The target is the SCP2 sterol-binding domain-containing protein from Neomegalonema.

Target sequence: MDAQKIAKAVETAKDKLSGADSLGATILFEFKDGGAVFVDGRGGAPEVREGTPGEEAQCVIRANFDTFKELMDGELNPTVAFMTGKIKIDGSMGVAMKLAQIL

Starting minibinder sequence: DEREEEARKLLKEIIEILRKAGFPGVDSLVDELKELIEKHPFTEEFLEILENVVEFVERAAKEKDEETVRILLKAAILLAKEEVKKQ

Folding the sequences together gives this model.
């Protein structure tokens, strides 16, 4: 995945999550084409930065980049994406569902 | 027919998981899903969705997370209703 896509992914997640309540956990979005976005939701408002694939997080969400964009744009329901296999979740299901409620 | 039997098996798995977990707050959602599943034929795509629902409900129930189970069941019901509309 090229550097411009990763930077855009970080900005998109920042914009989407900027007004959100605390998630109480760390989340890693891992992309099929490589690259990752890390969300530190342990404090107040979630803080977003570029992540590293394989980085430790309480919830790891795996999807391709297009699915990630659809989730952040509100065009794809996260729970539906989960049930249809468009995303995979490792770690805490409760954390993933809290995130789904924000998106 | 074979798909109907598999769907009923998957539903029984969901019911048993939730009864063992002691989540009475989701019983009406289970009943609604059961009615949708029993009244309409299914695609293979929907069976795959039910398999995913079983896995995720089981994981959430092990965490004693009734709220996540409620969210998962509501989403399954929505998808089942859309499957019915395609008919």
């Amino acid at each position: 995945m090229d550097a411009q896509k990763i930077a855009k992914a970080v900005e998109t997640a920042k914009d989407k999550l900027s007004g959100a309540d605390s998630l109480g956990a760390t989340i890693l979005f891992e992309f099929k084409d490589g690259g990752a976005v890390f969300v530190d939701g342990r404090g107040g408002a979630p803080e977003v930065r570029e992540g590293t694939p394989g980085e430790e997080a309480q919830c790891v969400i795996r999807a391709n980049f297009d699915t990630f964009k659809e989730l952040m744009d509100g065009e794809l329901n996260p729970t539906v994406a989960f049930m249809t296999g468009k995303i995979k979740i490792d770690g805490s299901m409760g954390v993933a569902m809290k995130l789904a409620q924000i998106l | 027919d074979e798909r109907e039997e598999e769907a009923r098996k998957l539903l029984k798995e969901i019911i048993e998981i939730l009864r063992k977990a002691g989540f009475p707050g989701v019983d009406s959602l289970v009943d609604e899903l059961k009615e949708l599943i029993e009244k309409h034929p299914f695609t293979e795509e929907f069976l795959e969705i039910l398999e995913n629902v079983v896995e995720f409900v089981e994981r959430a129930a092990k965490e004693k997370d009734e709220e996540t189970v409620r969210i998962l069941l509501k989403a399954a019901i929505l998808l089942a209703k859309e499957e019915v509309k395609k008919q």

All structures and binding effects described here are computed, and none has been measured.

## Candidate 1

The binder mutations I71V/L79H are predicted to destabilize the complex relative to the starting design, the first parent. In that parent, I71 rests against target M97 and Q101, and L79 against target V80 and M83. Shortening one side chain and making the other more polar may weaken this packing. The candidate cannot be placed reliably on the target, so its own contacts are unknown.

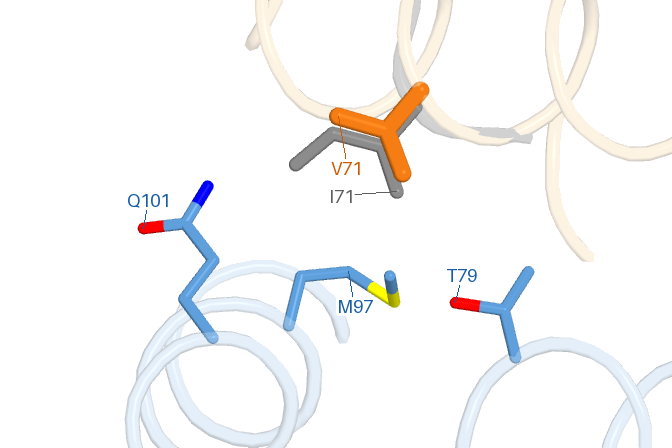
Binder mutation I71V, with the old side chain in gray, the new one in orange, and target T79, M97 and Q101 in blue. These views use one predicted model apiece and draw its polar contacts as dashes; the text counts only contacts that most of the models share.

## Candidate 2

R59I/E63L is expected to reduce affinity. Binder R59 hydrogen-bonds to the backbone of target I89 and lies against M93, while binder E63 grazes the target stretch from G91 to G94. No dependable binding geometry emerges, but an isoleucine side chain cannot donate arginine's hydrogen bond, which is one plausible cost.

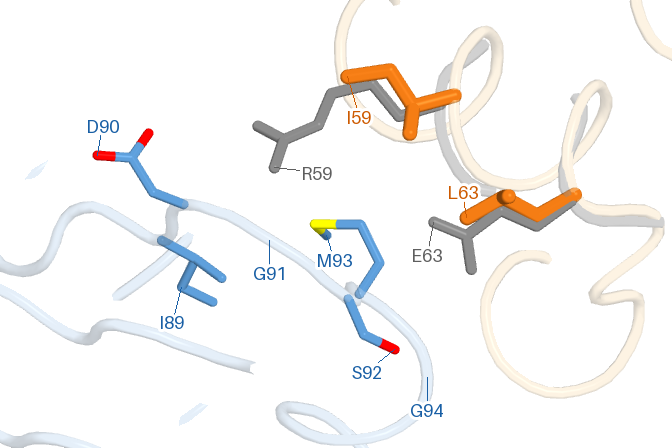
R59I/E63L superimposed on the parent, with target residues I89 through G94.

## Candidate 3

The calculation disfavors I49V/R59E/D65E/A76G. In the parent, I49 meets target T84, whereas D65 and A76 only brush the target. The new contacts are uncertain. R59E reverses a charge and removes the donor to the backbone of target I89, and glycine may loosen binder helix 4, but these effects cannot be separated.

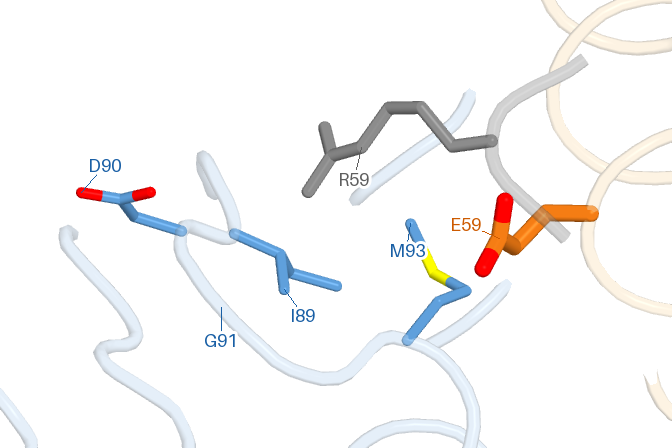
R59E beside target I89, D90, G91 and M93.

## Candidate 4

Reduced affinity is expected for I49M/F56L/E67V/A76P. Binder F56 sits against target F82, M83 and M93, and binder I49 against target T84; the other two positions make only marginal contact. The candidate has no well-defined placement. Proline lacks the amide hydrogen that a helix needs, so A76P may distort helix 4, and the result says little about F56L alone.

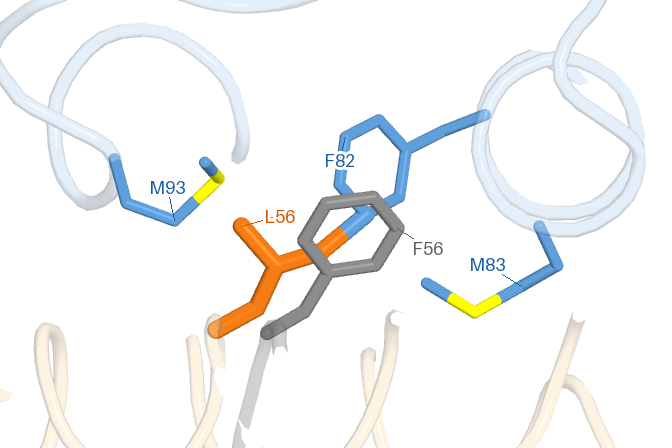
F56L with target F82, M83 and M93.

## Candidate 5

E63M/L79V is predicted to destabilize the complex. The parent's E63 lies at the edge of target G91 through G94, and its L79 covers target V80 and M83. The new interface is unresolved, but valine may be too short to reach that nonpolar surface, and it is less suited to a helix than leucine.

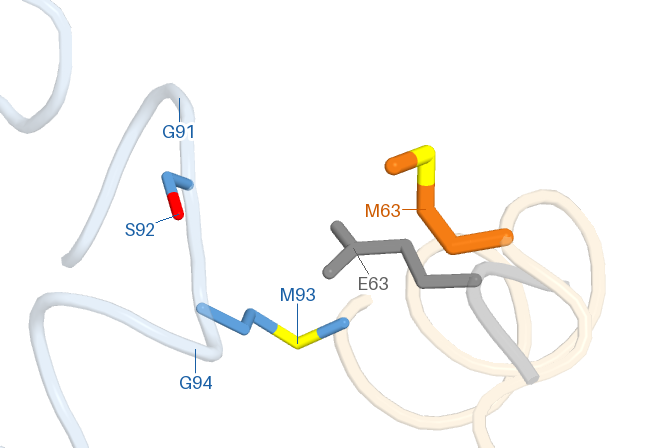
E63M near target G91, S92, M93 and G94.

## Candidate 6

V53L/E63D/L72E/A75L is disfavored by the calculation. Target M83 normally contacts binder V53 and L72, with L72 also reaching target F82, and binder A75 meets target T79. The model settles on no clear arrangement. A carboxylate beside the target's phenylalanine and methionine could be costly to bury, and the two added leucines could crowd the interface.

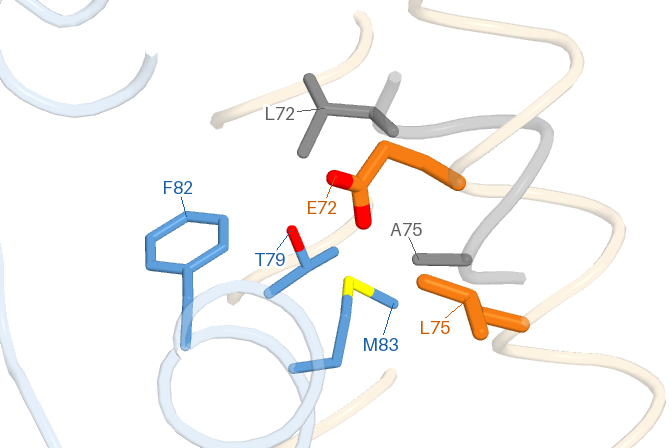
L72E/A75L with target T79, F82 and M83.

## Candidate 7

With I49L/N52V/E63L/T68A, affinity is expected to fall. Binder N52 both touches target M83 and hydrogen-bonds to its backbone, while binder I49 and T68 meet target T84 and M97, respectively. How the candidate would dock is unclear, but valine cannot make asparagine's side-chain bond, and alanine offers target M97 less surface.

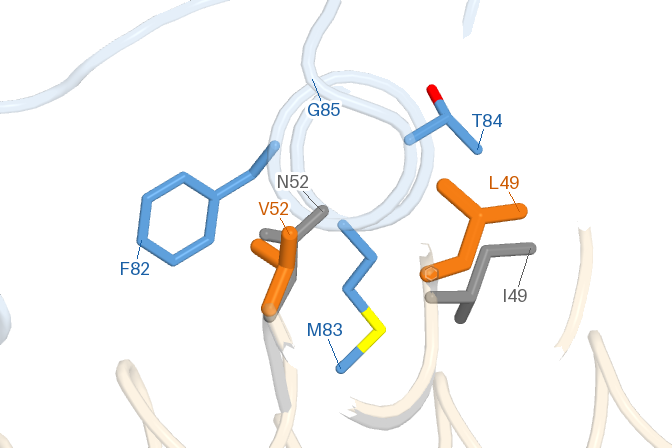
N52V/I49L overlaid on the parent, with target F82, M83, T84 and G85.

## Candidate 8

E45R/D65P/L72T/A75E is predicted to stabilize the complex. Where binder A75 simply touched target T79, E75 also hydrogen-bonds to it, a natural pairing of carboxylate and hydroxyl. Binder R45 reaches target T84, whereas E45 had no lasting contact. The smaller T72 gives up leucine's packing against target F82 and M83, and P65, in a binder loop, loses a faint contact with target G94.

Unmutated positions adjust too. Binder N52 gains a bond to the backbone of target F82, binder E55 settles against that residue, and target M97 trades its contact with binder I71 for one with F56. The added hydrogen bonds may outweigh the lost packing, although no single mutation can be credited. This candidate becomes the parent.

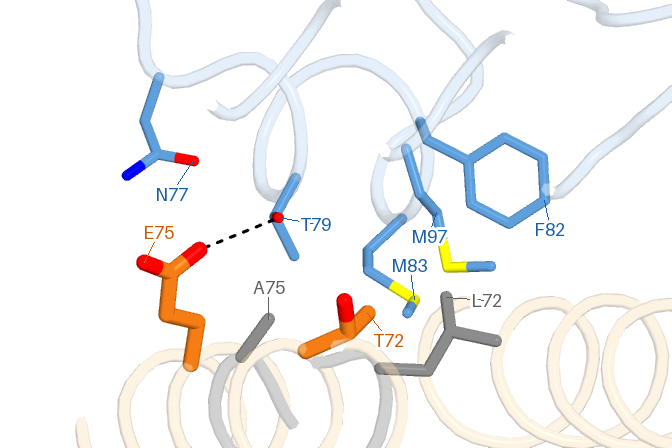
A75E/L72T with target N77, T79, F82, M83 and M97.

## Candidate 9

E48M/R59L/E63Q/T72M is expected to reduce affinity sharply. In the new parent, R59 bonds to the backbone of target I89 and G91, while E63 bonds to target S92 and the backbone of M93 and G94. Binder E48 touches target T84, and binder T72 makes little contact. No reliable complex is obtained, but disruption of the hydrogen-bond network is a likely cause: leucine has no side-chain donor, and glutamine lacks the charge that attracts backbone NH groups.

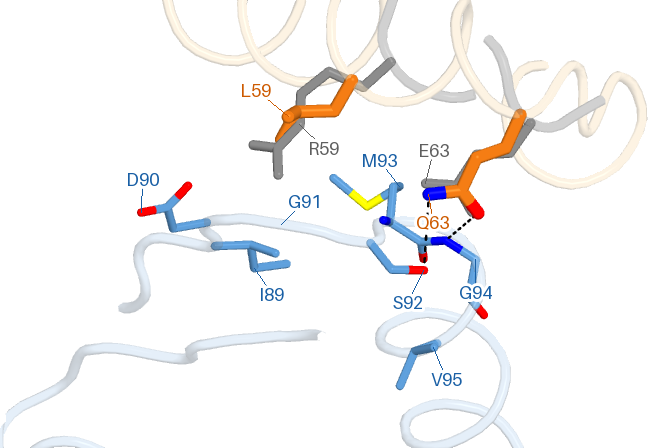
E63Q/R59L beside target residues I89 through V95.

## Candidate 10

The calculation disfavors R8K/I49V. Binder R8, in helix 1, has no persistent target contact, and I49 now only skims target M83. Both mutations are conservative, yet the candidate's position on the target becomes uncertain. The contacts do not explain this result.

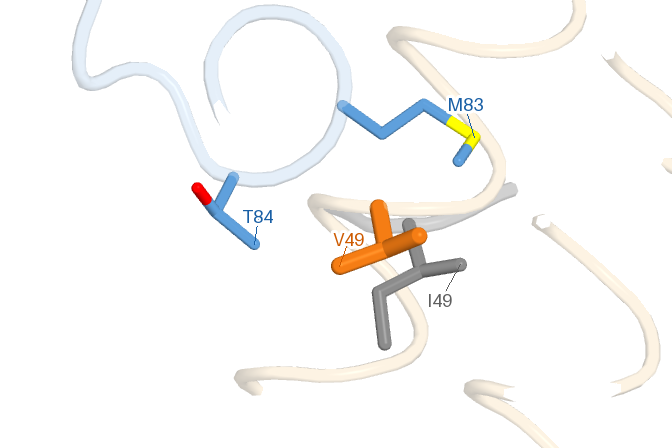
I49V near target M83 and T84.

## Candidate 11

N52Y/T68F is predicted to destabilize the complex greatly. The parent's N52 bonds to the backbone of target F82 and M83, and its T68 lies against target M97. Although the new contacts cannot be assigned, tyrosine is unlikely to reproduce the bonds of a compact amide, and either aromatic ring may be too bulky for its site.

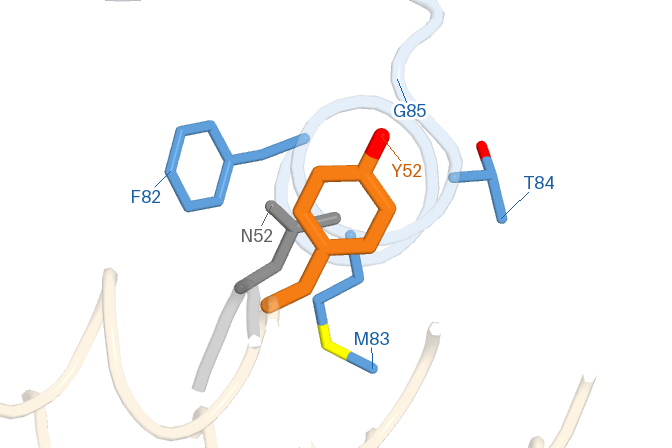
N52Y with target F82, M83, T84 and G85.

## Candidate 12

A large reduction in affinity is expected for V53L/E55I/R59Q/E63K. Binder V53 and E55 contact target M83 and F82, respectively, while binder R59 and E63 hold the target backbone between I89 and G94. The candidate finds no convincing fit. Glutamine may fall short of arginine's partners, and lysine puts a positive donor where glutamate accepted hydrogen bonds.

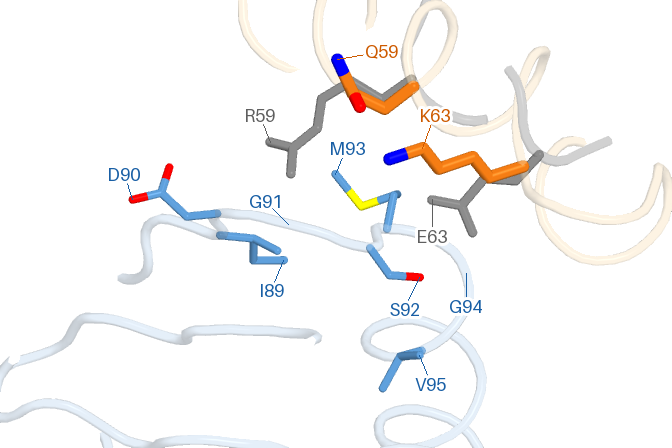
R59Q/E63K superimposed on the parent, with target residues I89 through V95.

## Candidate 13

R45K/F56R/E63A/E75Q is strongly disfavored by the calculation. Binder F56 occupies a hydrophobic patch formed by target F82, M83, M93 and M97, where arginine's charge is probably hard to accommodate. E63A also removes the side chain that bonds to target S92, M93 and G94. The changes facing target T84 and T79 are chemically milder, but without a trustworthy structure the loss cannot be apportioned.

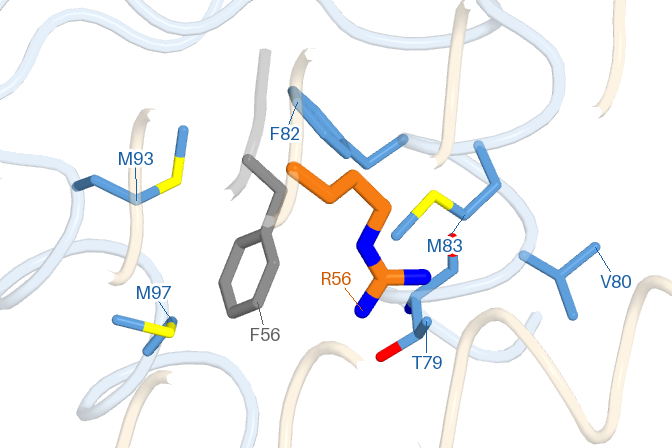
F56R overlaid on the parent, with target T79, V80, F82, M83, M93 and M97.

## Candidate 14

E48H/N52W/R59K/T68I is expected to reduce affinity substantially. In the parent, E48 and T68 meet target T84 and M97, while N52 and R59 bond to the target backbone. The new geometry is undetermined. Tryptophan may not fit asparagine's site, and lysine, though still positive, lacks the broad guanidinium group with which arginine can bridge carbonyls.

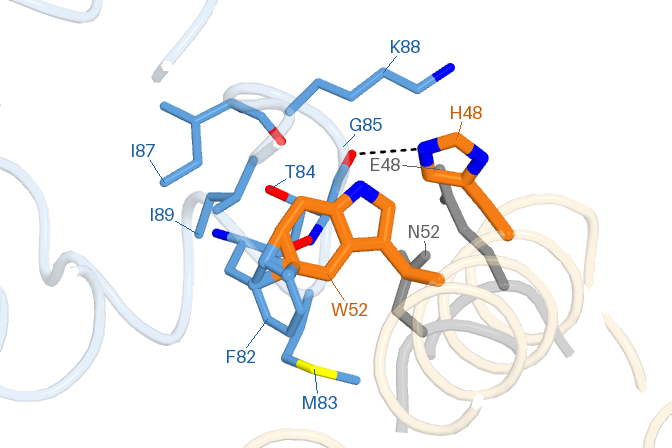
N52W/E48H with target F82 through G85 and I87 through I89.

## Candidate 15

F56L/K64V/L79Y/A80L is predicted to stabilize the complex greatly. Binder L79 touches only target V80 in the parent, but Y79 spreads across target V80, M83 and T84. In the binder loop, V64 lies against target M97, whereas K64 had no regular partner. Binder L56 keeps target F82 and M93 while releasing M83 and M97, and binder L80 just grazes target M83.

Elsewhere, binder I49, A60 and E63 gain packing against target M83, M97 and G94, respectively. Binder N52 loses its bond to target F82, and binder R59 its packing against target I89. Broader coverage of the target's nonpolar surface plausibly explains the gain, though the individual contributions are unknown. All four mutations pass into the new parent.

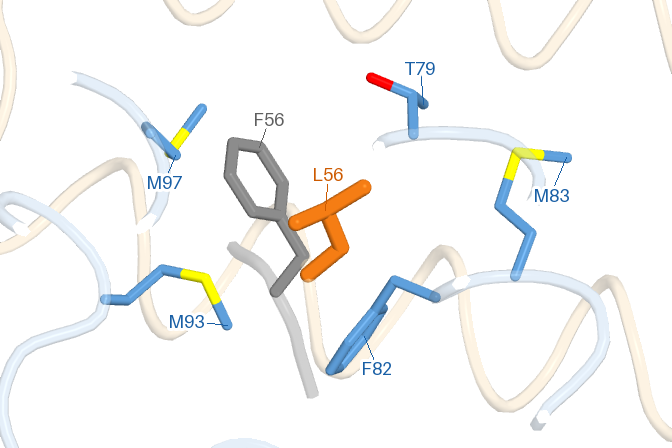
F56L with target T79, F82, M83, M93 and M97.

## Candidate 16

The calculation strongly disfavors A60Y/E63N/A76Y/Y79M. Binder A60 and A76 already touch target M97 and M83, respectively, so tyrosines may overfill these sites. Asparagine is shorter than E63 and uncharged, which threatens the bonds to target S92 through G94, and methionine lacks the flat ring that covers target V80, M83 and T84. These remain inferences, since the binding mode is unresolved.

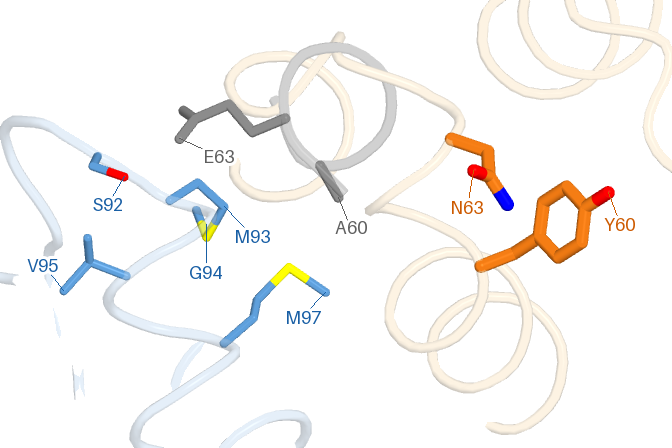
E63N/A60Y superimposed on the parent, with target S92 through V95 and M97.

## Candidate 17

L11I/T43S/T72V/Y79F is expected to leave affinity about the same. Binder positions 11 and 43 stay out of contact. V72 meets target M97 as T72 does in the parent, F79 preserves tyrosine's contacts with target V80, M83 and T84, and binder L56 picks up target M97. This suggests that the hydroxyls at binder positions 72 and 79 matter less than side-chain shape. The parent is retained.

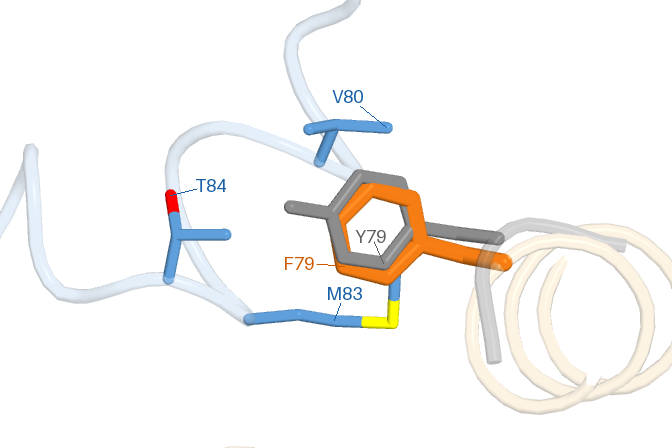
Y79F with target V80, M83 and T84.

## Candidate 18

I15R/E44Q is expected to enhance affinity. Neither binder position 15, in helix 1, nor position 44, in helix 3, has a sustained target contact before or after mutation. An effect on the binder's fold or overall charge is possible, but the contacts offer no explanation. Both mutations are kept.

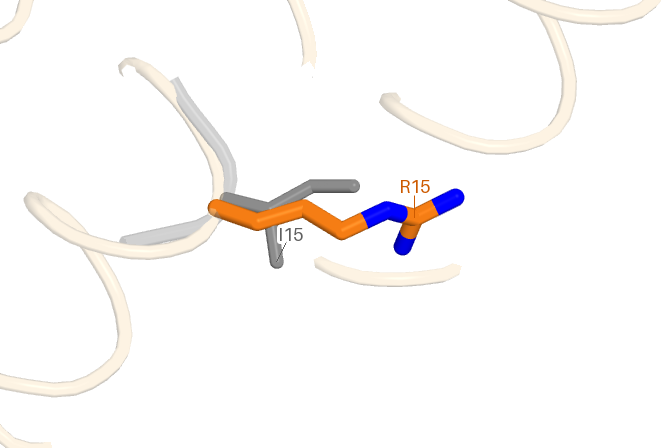
I15R, with no target residue close enough to be shown.

## The resulting design

Candidate 18 is the best design overall, and the calculation strongly favors it over the start. It combines E45R/D65P/L72T/A75E, F56L/K64V/L79Y/A80L and I15R/E44Q.

Final sequence: DEREEEARKLLKEIREILRKAGFPGVDSLVDELKELIEKHPFTQRFLEILENVVELVERAAKEVPEETVRITLKEAILYLKEEVKKQ

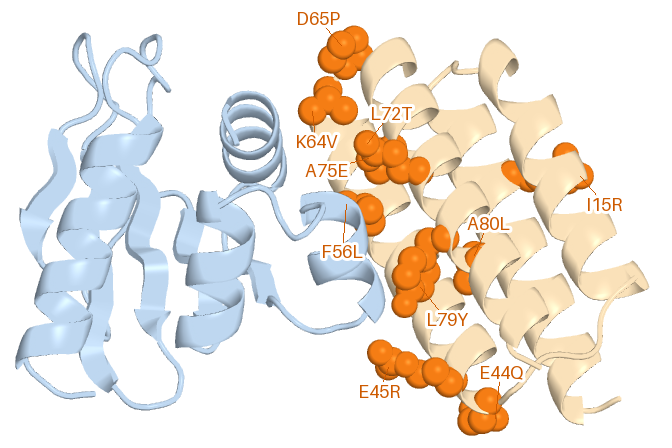
The whole final complex, with the target in pale blue, the binder in pale orange, and side chains that differ from the start as orange spheres.

## What this target wants from a binder

The predictions favor broad, closely fitted coverage of target V80, F82, M83, M93 and M97 by binder helices 3 and 4 and their connecting loop. On the binder, this means hydrophobic side chains at 49, 53, 56 and 64, small ones at 60 and 76, threonine or valine at 72, and tyrosine or phenylalanine at 79.

Around that patch, they favor hydrogen bonds, especially to the target backbone. Binder R45 donates to target T84, binder N52 to target M83, and binder R59 to target I89 and G91. Glutamate suits binder position 63, facing target S92 through G94, and position 75, facing target N77 and T79.

The calculation disfavors every candidate that replaces binder N52, R59 or E63, even conservatively. It also disfavors those with a charge at binder position 56 or 72, large rings at 60 and 76, or glycine or proline at 76. Because the mutations come in groups, these preferences are firmer as a pattern than at any one position: cover the methionine-rich surface without crowding it, and preserve the polar side chains that hold the neighboring backbone.